# Minibinder mutations at a cytidine deaminase surface

Target, cytidine deaminase from Prolixibacteraceae: MKTKEIKISISEFEKLDELPSVDQELTMQARASALLAYAPYSNYHVGTALRLADGTIVTGNNQENASSPLGTCAERAAIFWANANYPAVPIETIVVTAIDQNGNPAANVSPCGACRQVMLESQHRFQKPIRVILDSSNKIEVLDNVNGLLPLSFNGNSLKSIV

Starting minibinder, 83 residues: AGILTPAQQKAKQKKQIRALLKKVQKQLASGKVNKEQIIKQLKSINFDNVKSMIDEQIEMIRKGNPIAIKALIKILEALLKQA

Predicted structure:
Amino acid sequence: MKTKEIKISISEFEKLDELPSVDQELTMQARASALLAYAPYSNYHVGTALRLADGTIVTGNNQENASSPLGTCAERAAIFWANANYPAVPIETIVVTAIDQNGNPAANVSPCGACRQVMLESQHRFQKPIRVILDSSNKIEVLDNVNGLLPLSFNGNSLKSIV
Amino acid sequence: AGILTPAQQKAKQKKQIRALLKKVQKQLASGKVNKEQIIKQLKSINFDNVKSMIDEQIEMIRKGNPIAIKALIKILEALLKQA
Repeated sequence: MKTKEIKISISEFEKLDELPSVDQELTMQARASALLAYAPYSNYHVGTALRLADGTIVTGNNQENASSPLGTCAERAAIFWANANYPAVPIETIVVTAIDQNGNPAANVSPCGACRQVMLESQHRFQKPIRVILDSSNKIEVLDNVNGLLPLSFNGNSLKSIV
Repeated sequence: AGILTPAQQKAKQKKQIRALLKKVQKQLASGKVNKEQIIKQLKSINFDNVKSMIDEQIEMIRKGNPIAIKALIKILEALLKQA
């Protein structure tokens, strides 16, 4: 039996004002975006803001559907729009935040597995790390790249070996 | 009577938010921000279920956070876009 360890480094902050100004501004845009989410079924409102390599900011929020497979997470809404409109510009930073079912800033914000895969594909597409900021009421977590959210991941290299 | 309906309360709230947004944008553009006036007006508005988010905005303004006013503008704009 062999054991393998994967180390994931997470920077944790208590307050938004501990981050650089550009990350604070991006986070506030994600929080504002969450207010516009369509979430009648979960009452969980997620907001996302992206900063692209050229300084462009793109926001997204979750858009639910009664047929849940047709729903879209905030991260997917933002990333797909950014990739469609700026197909040659890498995403540098993603902020995710949420408003809980009681209307308060959510604790322990964590993207779902599907959203993590969407982020990972964008990182793979441009071959550049994407910083992830998880903006929670109890803490702000920063990861240097998406791999920390999805170790042992599936990407285009996995598909090449299937031929 | 003197009791507002939910629709009248929402219309009053949005009217107050529009007035505050215009004032904040004007002060930001002039470079002369009256933080105490802005905080007073924020506290006079009933934000209902987003009160804790607004309280956090007030704290940022009190601390002199350099992005606080721009952040407030973004929050107020989003609240006005809500149906």

The target site comprised a nonpolar helical face (Met28, Ala32, Leu35, Leu36), polar neighbors (Asp17, Gln24, Glu25, Arg31) and a loop around Asn104. The binder approached with helices 3 and 4 and their connecting loop, its Glu56 and Lys63 forming salt bridges with target Arg31 and Asp17, respectively.

All structures and outcomes here were computed, not measured. Each variant carried binder mutations made on the incumbent, the best design up to that point, and was compared with it.

## p.Ile67Tyr/p.Leu79Asn

Binder loop residue Ile67 had rested against target Gln24 and Glu25, and Leu79, in helix 4, against target Leu35. This variant was predicted to bind far less strongly. No reliable pose emerged, so contacts could not explain the loss.

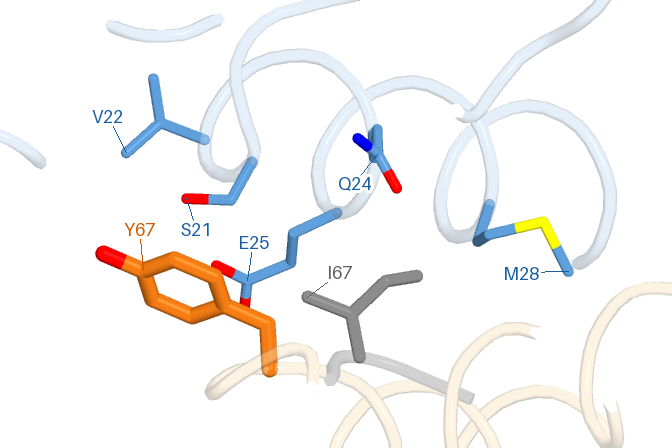
p.Ile67Tyr, with the old side chain gray, the new one orange, and target residues including Gln24 and Glu25 blue. The close-ups each come from a single predicted structure, whose polar contacts are dashed; the text goes by what most predictions agree on, which may be fewer bonds.

## p.Ala78Arg/p.Lys81Glu

In helix 4, Ala78 had contacted target Ala32, Leu35 and Leu36, while Lys81 lay against that same Leu36. These mutations greatly weakened predicted binding. The binder could not be placed confidently; a long, charged arginine may have suited the nonpolar patch poorly, though the charge reversal could also have contributed.

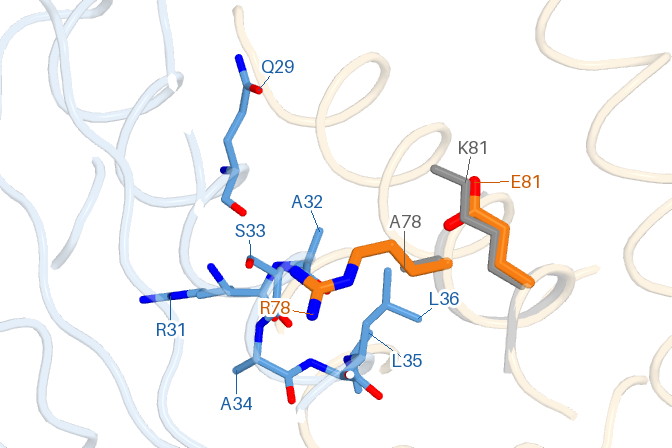
p.Ala78Arg/p.Lys81Glu overlaid on the earlier pose, near target Ala32, Leu35 and Leu36.

## p.Ala71Tyr/p.Lys74Arg

Earlier in helix 4, Ala71 had sat on target Met28, and Lys74 had grazed target Gln29 and Ala32. Modelling suggested much poorer binding.

Tyr71 reached target Glu25, Met28 and Gln29, hydrogen-bonding to the Glu25 backbone and to Gln29, which binder Arg74 also met. However, binder Ile75 lost target Met28, Ala32 and Leu35. The added bulk may have propped the helix off the nonpolar face.

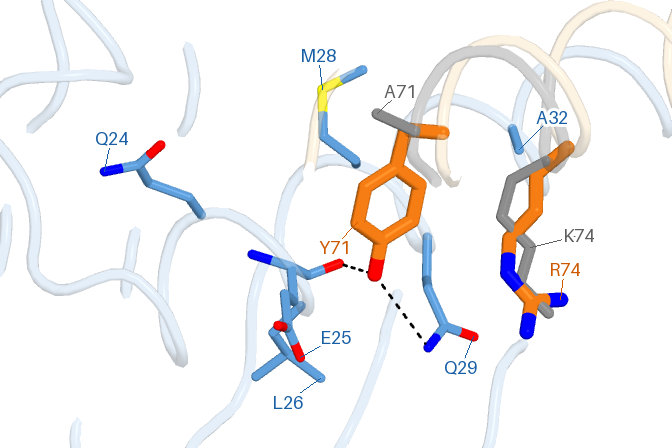
p.Ala71Tyr/p.Lys74Arg beside target Glu25, Met28 and Gln29.

## p.Gln57Leu/p.Lys81Arg

Gln57, in helix 3, had only brushed target Met28, while Lys81 had lain against target Leu36. The computed verdict was favorable, and this variant became the incumbent.

Leu57 packed against target Met28, and Arg81 retained target Leu36. Covering methionine with a nonpolar side chain plausibly helped, although neither mutation was tested alone.

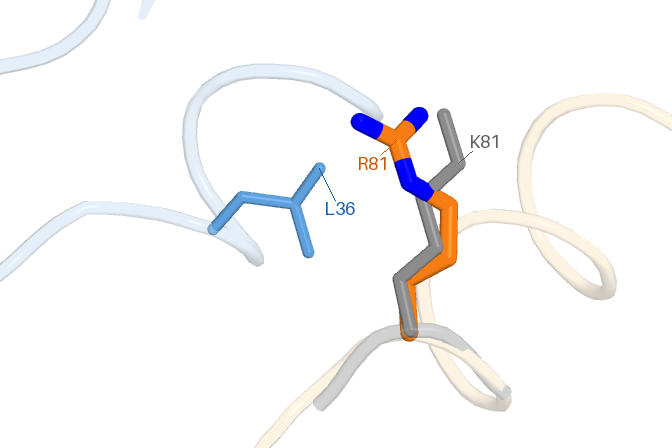
p.Lys81Arg beside target Leu36.

## p.Ala71Gly/p.Leu79Asn

Ala71 and Leu79 had contacted target Met28 and Leu35, respectively. With both replaced, predicted binding held about steady, and the incumbent stayed.

Both new residues only skimmed those partners, and binder Leu57 and Ile75 lost packing. Binder Val50, Ser52 and Met53 gained target Leu35, Pro105 and Arg31, respectively, perhaps compensating.

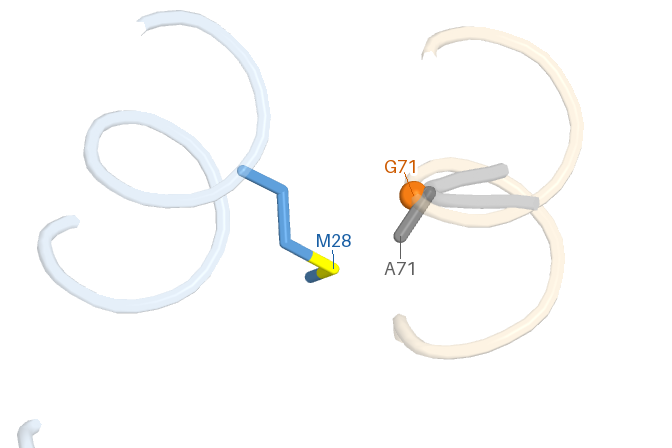
p.Ala71Gly beside target Met28.

## p.Ile67Val/p.Arg81Ser

Ile67 had touched target Gln24 and Glu25, and Arg81 had covered target Leu36. In the model, this variant engaged the target less strongly than the incumbent did.

Val67 kept both partners and added target Ser21, but Ser81 scarcely reached target Leu36, and binder Met53 lost target Leu35. Serine lacks the long carbon stem of lysine or arginine, a possible reason for the decline.

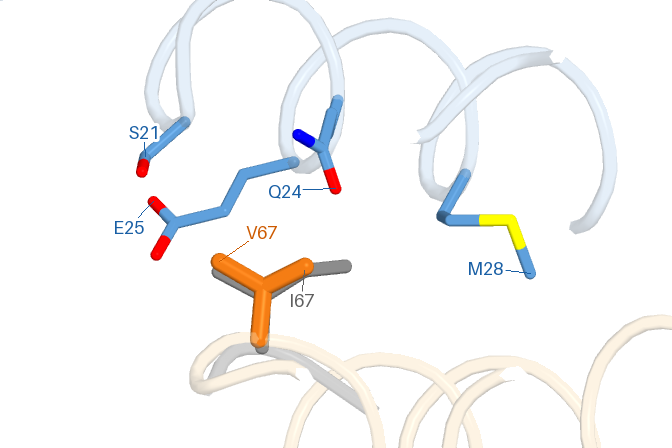
p.Ile67Val near target Ser21, Gln24 and Glu25.

## p.Lys63His/p.Ile75Ala

Lys63, in helix 3, had paired with target Asp17 near the like-charged target Lys15. Ile75, in helix 4, had nestled among target Met28, Arg31, Ala32 and Leu35. The variant was expected to bind far less strongly.

It yielded no dependable pose. Removing either the salt-bridging charge or the central hydrophobic bulk could have been responsible.

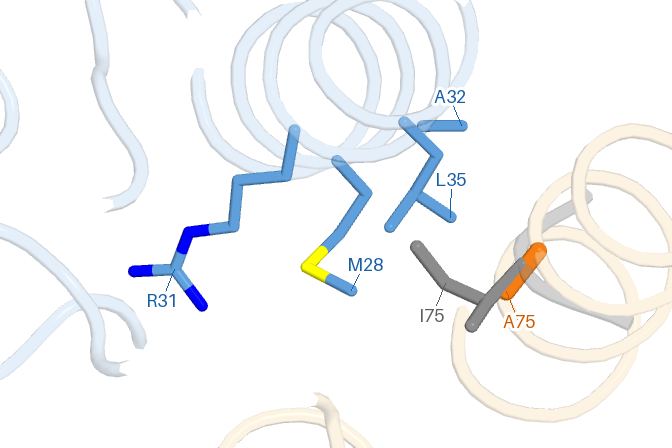
p.Ile75Ala among target Met28, Arg31, Ala32 and Leu35.

## p.Ser52Gly/p.Pro66Gly

Ser52, in helix 3, had lightly touched target Asn104 and Pro105, and loop residue Pro66 had grazed target Ser21. The glycines left predicted binding essentially as it was and were not kept.

Gly52 still brushed target Pro105, while Gly66 had no lasting contact. Binder Met53 gained target Arg31, and binder Ala78 lost target Leu36. Both original side chains seemed peripheral.

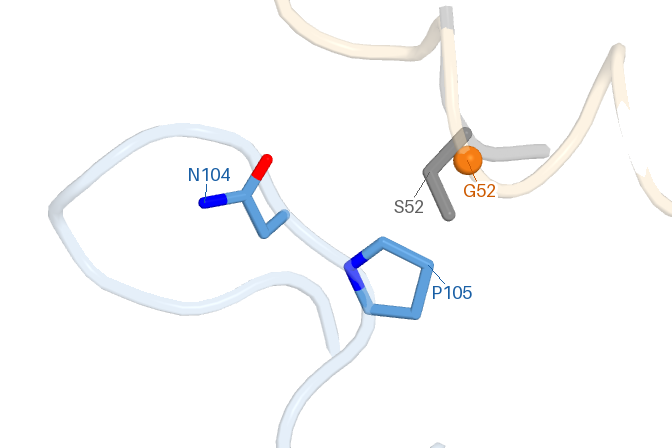
p.Ser52Gly near target Asn104 and Pro105.

## p.Leu57Gln/p.Ile67Gln

Leu57 had lain against target Met28, and Ile67 against target Gln24 and Glu25. The calculation pointed to much poorer binding.

Gln57 still met target Met28, but Gln67 retained only target Glu25. Binder Met53 and Ile75 both lost target Leu35. Poorer nonpolar packing may have outweighed gains such as a hydrogen bond from binder Asn49 to the target Gly103 backbone.

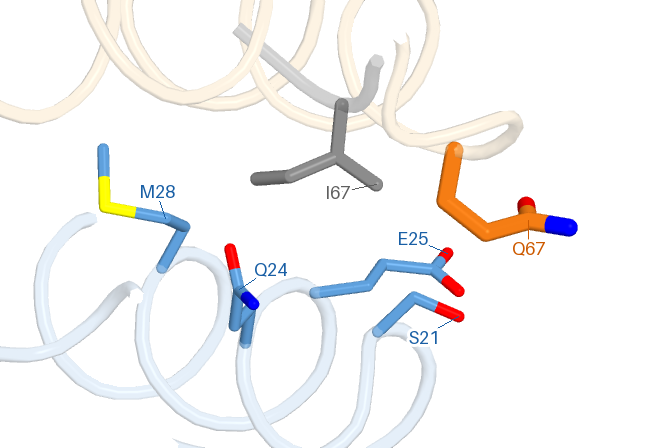
p.Ile67Gln near target Gln24, Glu25 and Met28.

## p.Leu57Val/p.Ala78Ile

Leu57 had covered target Met28, and Ala78 had fitted against target Ala32, Leu35 and Leu36. The predicted verdict was strongly unfavorable.

Val57 hardly reached target Met28, Ile78 lacked the contact with target Ala32, and binder Ile75 lost target Met28 and Arg31. Although both replacements were nonpolar, valine may have been too short, isoleucine too bulky, or both.

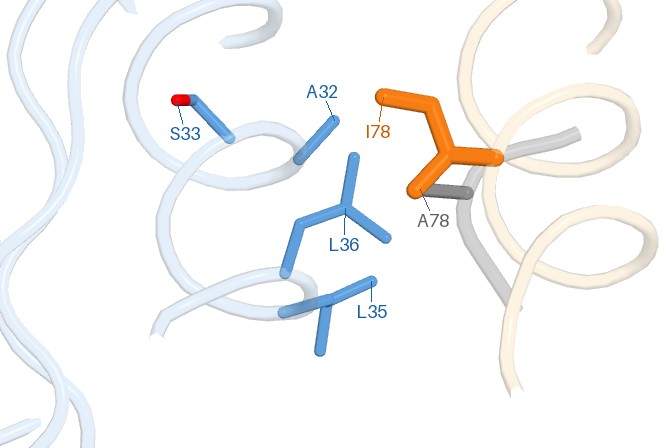
p.Ala78Ile beside target Ala32, Leu35 and Leu36.

## p.Ile67Ser/p.Lys74Met

Ile67 had leaned on target Gln24 and Glu25, while Lys74 had just reached target Ala32. Introducing these mutations gave looser modelled binding.

Ser67 hydrogen-bonded to target Glu25 but lost Gln24, and Met74 met target Gln29. Binder Met53 and Ile75 lost target Leu35 and Met28, respectively. The new contacts apparently did not repay the lost packing.

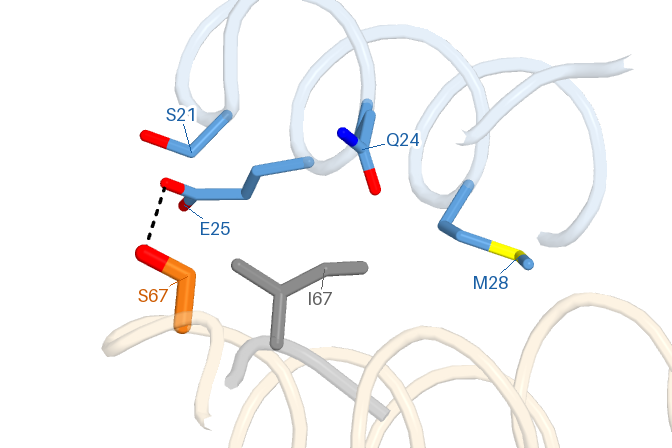
p.Ile67Ser near target Gln24 and Glu25.

## p.Phe47Leu/p.Ile67His

Loop residue Phe47 had made no persistent target contact, whereas Ile67 had touched target Gln24 and Glu25. This variant was predicted to engage about as strongly as the incumbent, which remained in place.

Leu47 stayed off the interface. His67 contacted target Ser21, Val22 and Glu25, hydrogen-bonding to the last. Binder Met60 gained target Gln24 and Met28 as binder Leu57 lost Met28, suggesting an even exchange.

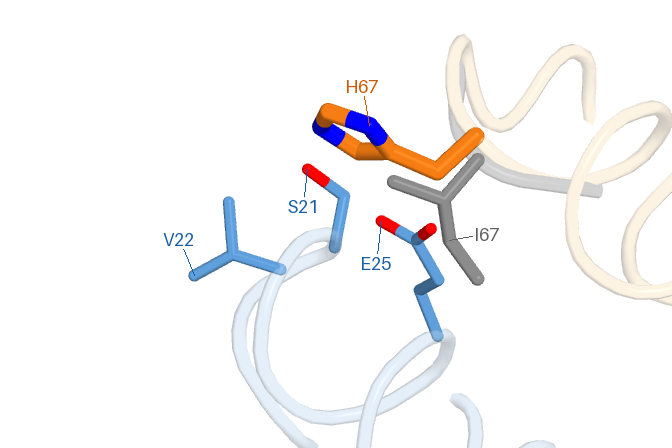
p.Ile67His near target Ser21, Val22 and Glu25, with the old binder overlaid on the new pose.

## p.Ile67Val/p.Ala71Gly

Ile67 had rested on target Gln24 and Glu25, and Ala71 on target Met28. Modelling suggested better binding, making this variant the incumbent.

Val67 kept both partners and added target Met28, which Gly71 only brushed. Binder Met60 gained target Leu16 and Met28, and binder Lys74 gained target Gln29, although binder Met53 lost target Leu35 and binder Ile75 lost target Met28. The smaller residues may have let the binder settle differently. Each mutation had appeared in another pair without improvement, so the benefit may have required both.

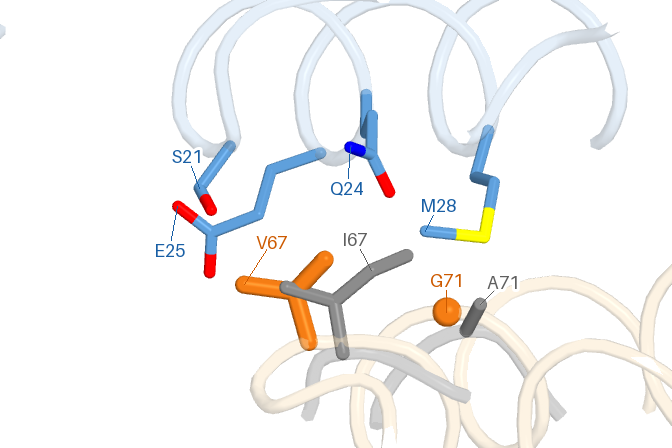
p.Ile67Val/p.Ala71Gly beside target Gln24, Glu25 and Met28.

## p.Gly2Pro/p.Ile3Asn

Gly2 and Ile3, in the amino-terminal loop, had lacked stable target contacts. The computed verdict was neutral, and the mutations were dropped. Their replacements also made none, which probably explained the result.

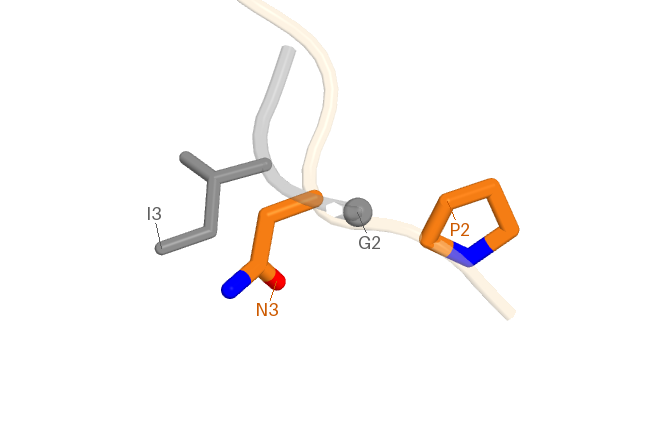
p.Gly2Pro/p.Ile3Asn, with no target residue near enough to draw.

## p.Asn49Tyr/p.Ile75Trp

Loop residue Asn49 had contacted target Gly103, and Ile75 had sat against target Arg31 and Ala32. With these aromatic replacements, predicted binding loosened.

Tyr49 retained target Gly103, while Trp75 met target Ala32 and Leu35 but not Arg31. A large ring may have fitted less well at either position, though the contacts offered no clear cause.

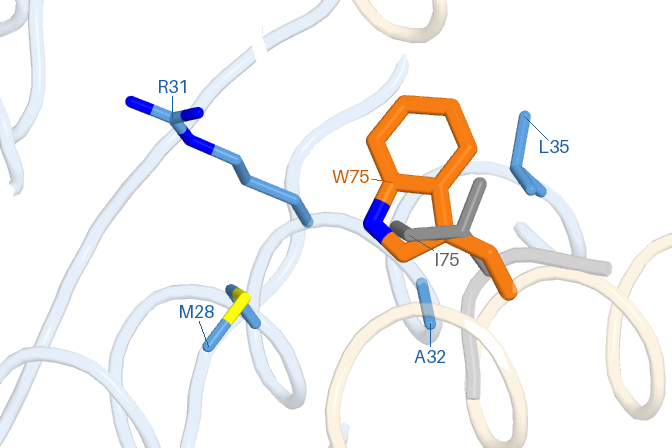
p.Ile75Trp among target Met28, Arg31, Ala32 and Leu35.

## p.Ala1Ser/p.Gln25Lys

Neither the binder's terminal Ala1 nor its Gln25, in helix 1, had consistently touched the target. The modelled variant engaged about as strongly as the incumbent and was not adopted. Both replacements likewise stayed outside the interface.

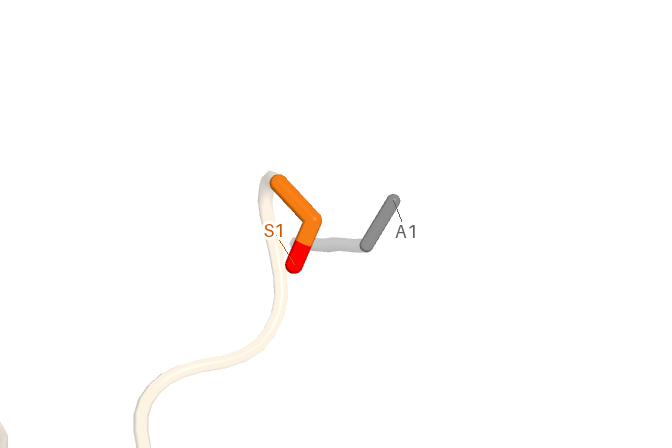
p.Ala1Ser, with the old binder overlaid on the new pose and no target residue near enough to draw.

## The design carrying p.Gln57Leu/p.Ile67Val/p.Ala71Gly/p.Lys81Arg

Best design overall: AGILTPAQQKAKQKKQIRALLKKVQKQLASGKVNKEQIIKQLKSINFDNVKSMIDELIEMIRKGNPVAIKGLIKILEALLRQA

This design had a confidently modelled interface and was predicted to bind far better than the start.

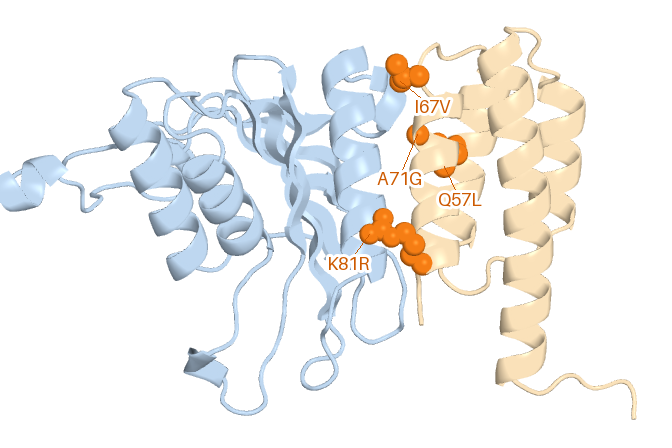
The final complex, with the target pale blue, the binder pale orange and the changed side chains as orange spheres.

## What the predictions favored

The predictions favored close, mostly nonpolar coverage of target Met28, Ala32, Leu35 and Leu36. Binder Met60 and Val67 covered Met28, while binder Ile75, Ala78, Leu79 and Arg81 followed the rest of that face. Around it, binder Glu56 and Lys63 kept salt bridges to target Arg31 and Asp17, and binder Asn65 and Gln82 hydrogen-bonded to target Gln24 and the Leu35 backbone.

Because mutations came in pairs, preferences at single binder positions remained inferences. They pointed to leucine at 57, compact valine at 67 together with glycine at 71, a medium-sized hydrophobic residue at 75, a small one at 78, and a long side chain at 81. Histidine at 67 and asparagine at 79 were each tolerated in one pairing, and mutations away from the interface brought no evident gain.

The predictions disfavored variants that added bulk at 71 or 78, sharply resized 75, or shortened 81. New hydrogen bonds did not rescue several variants that lost packing on the target's nonpolar face.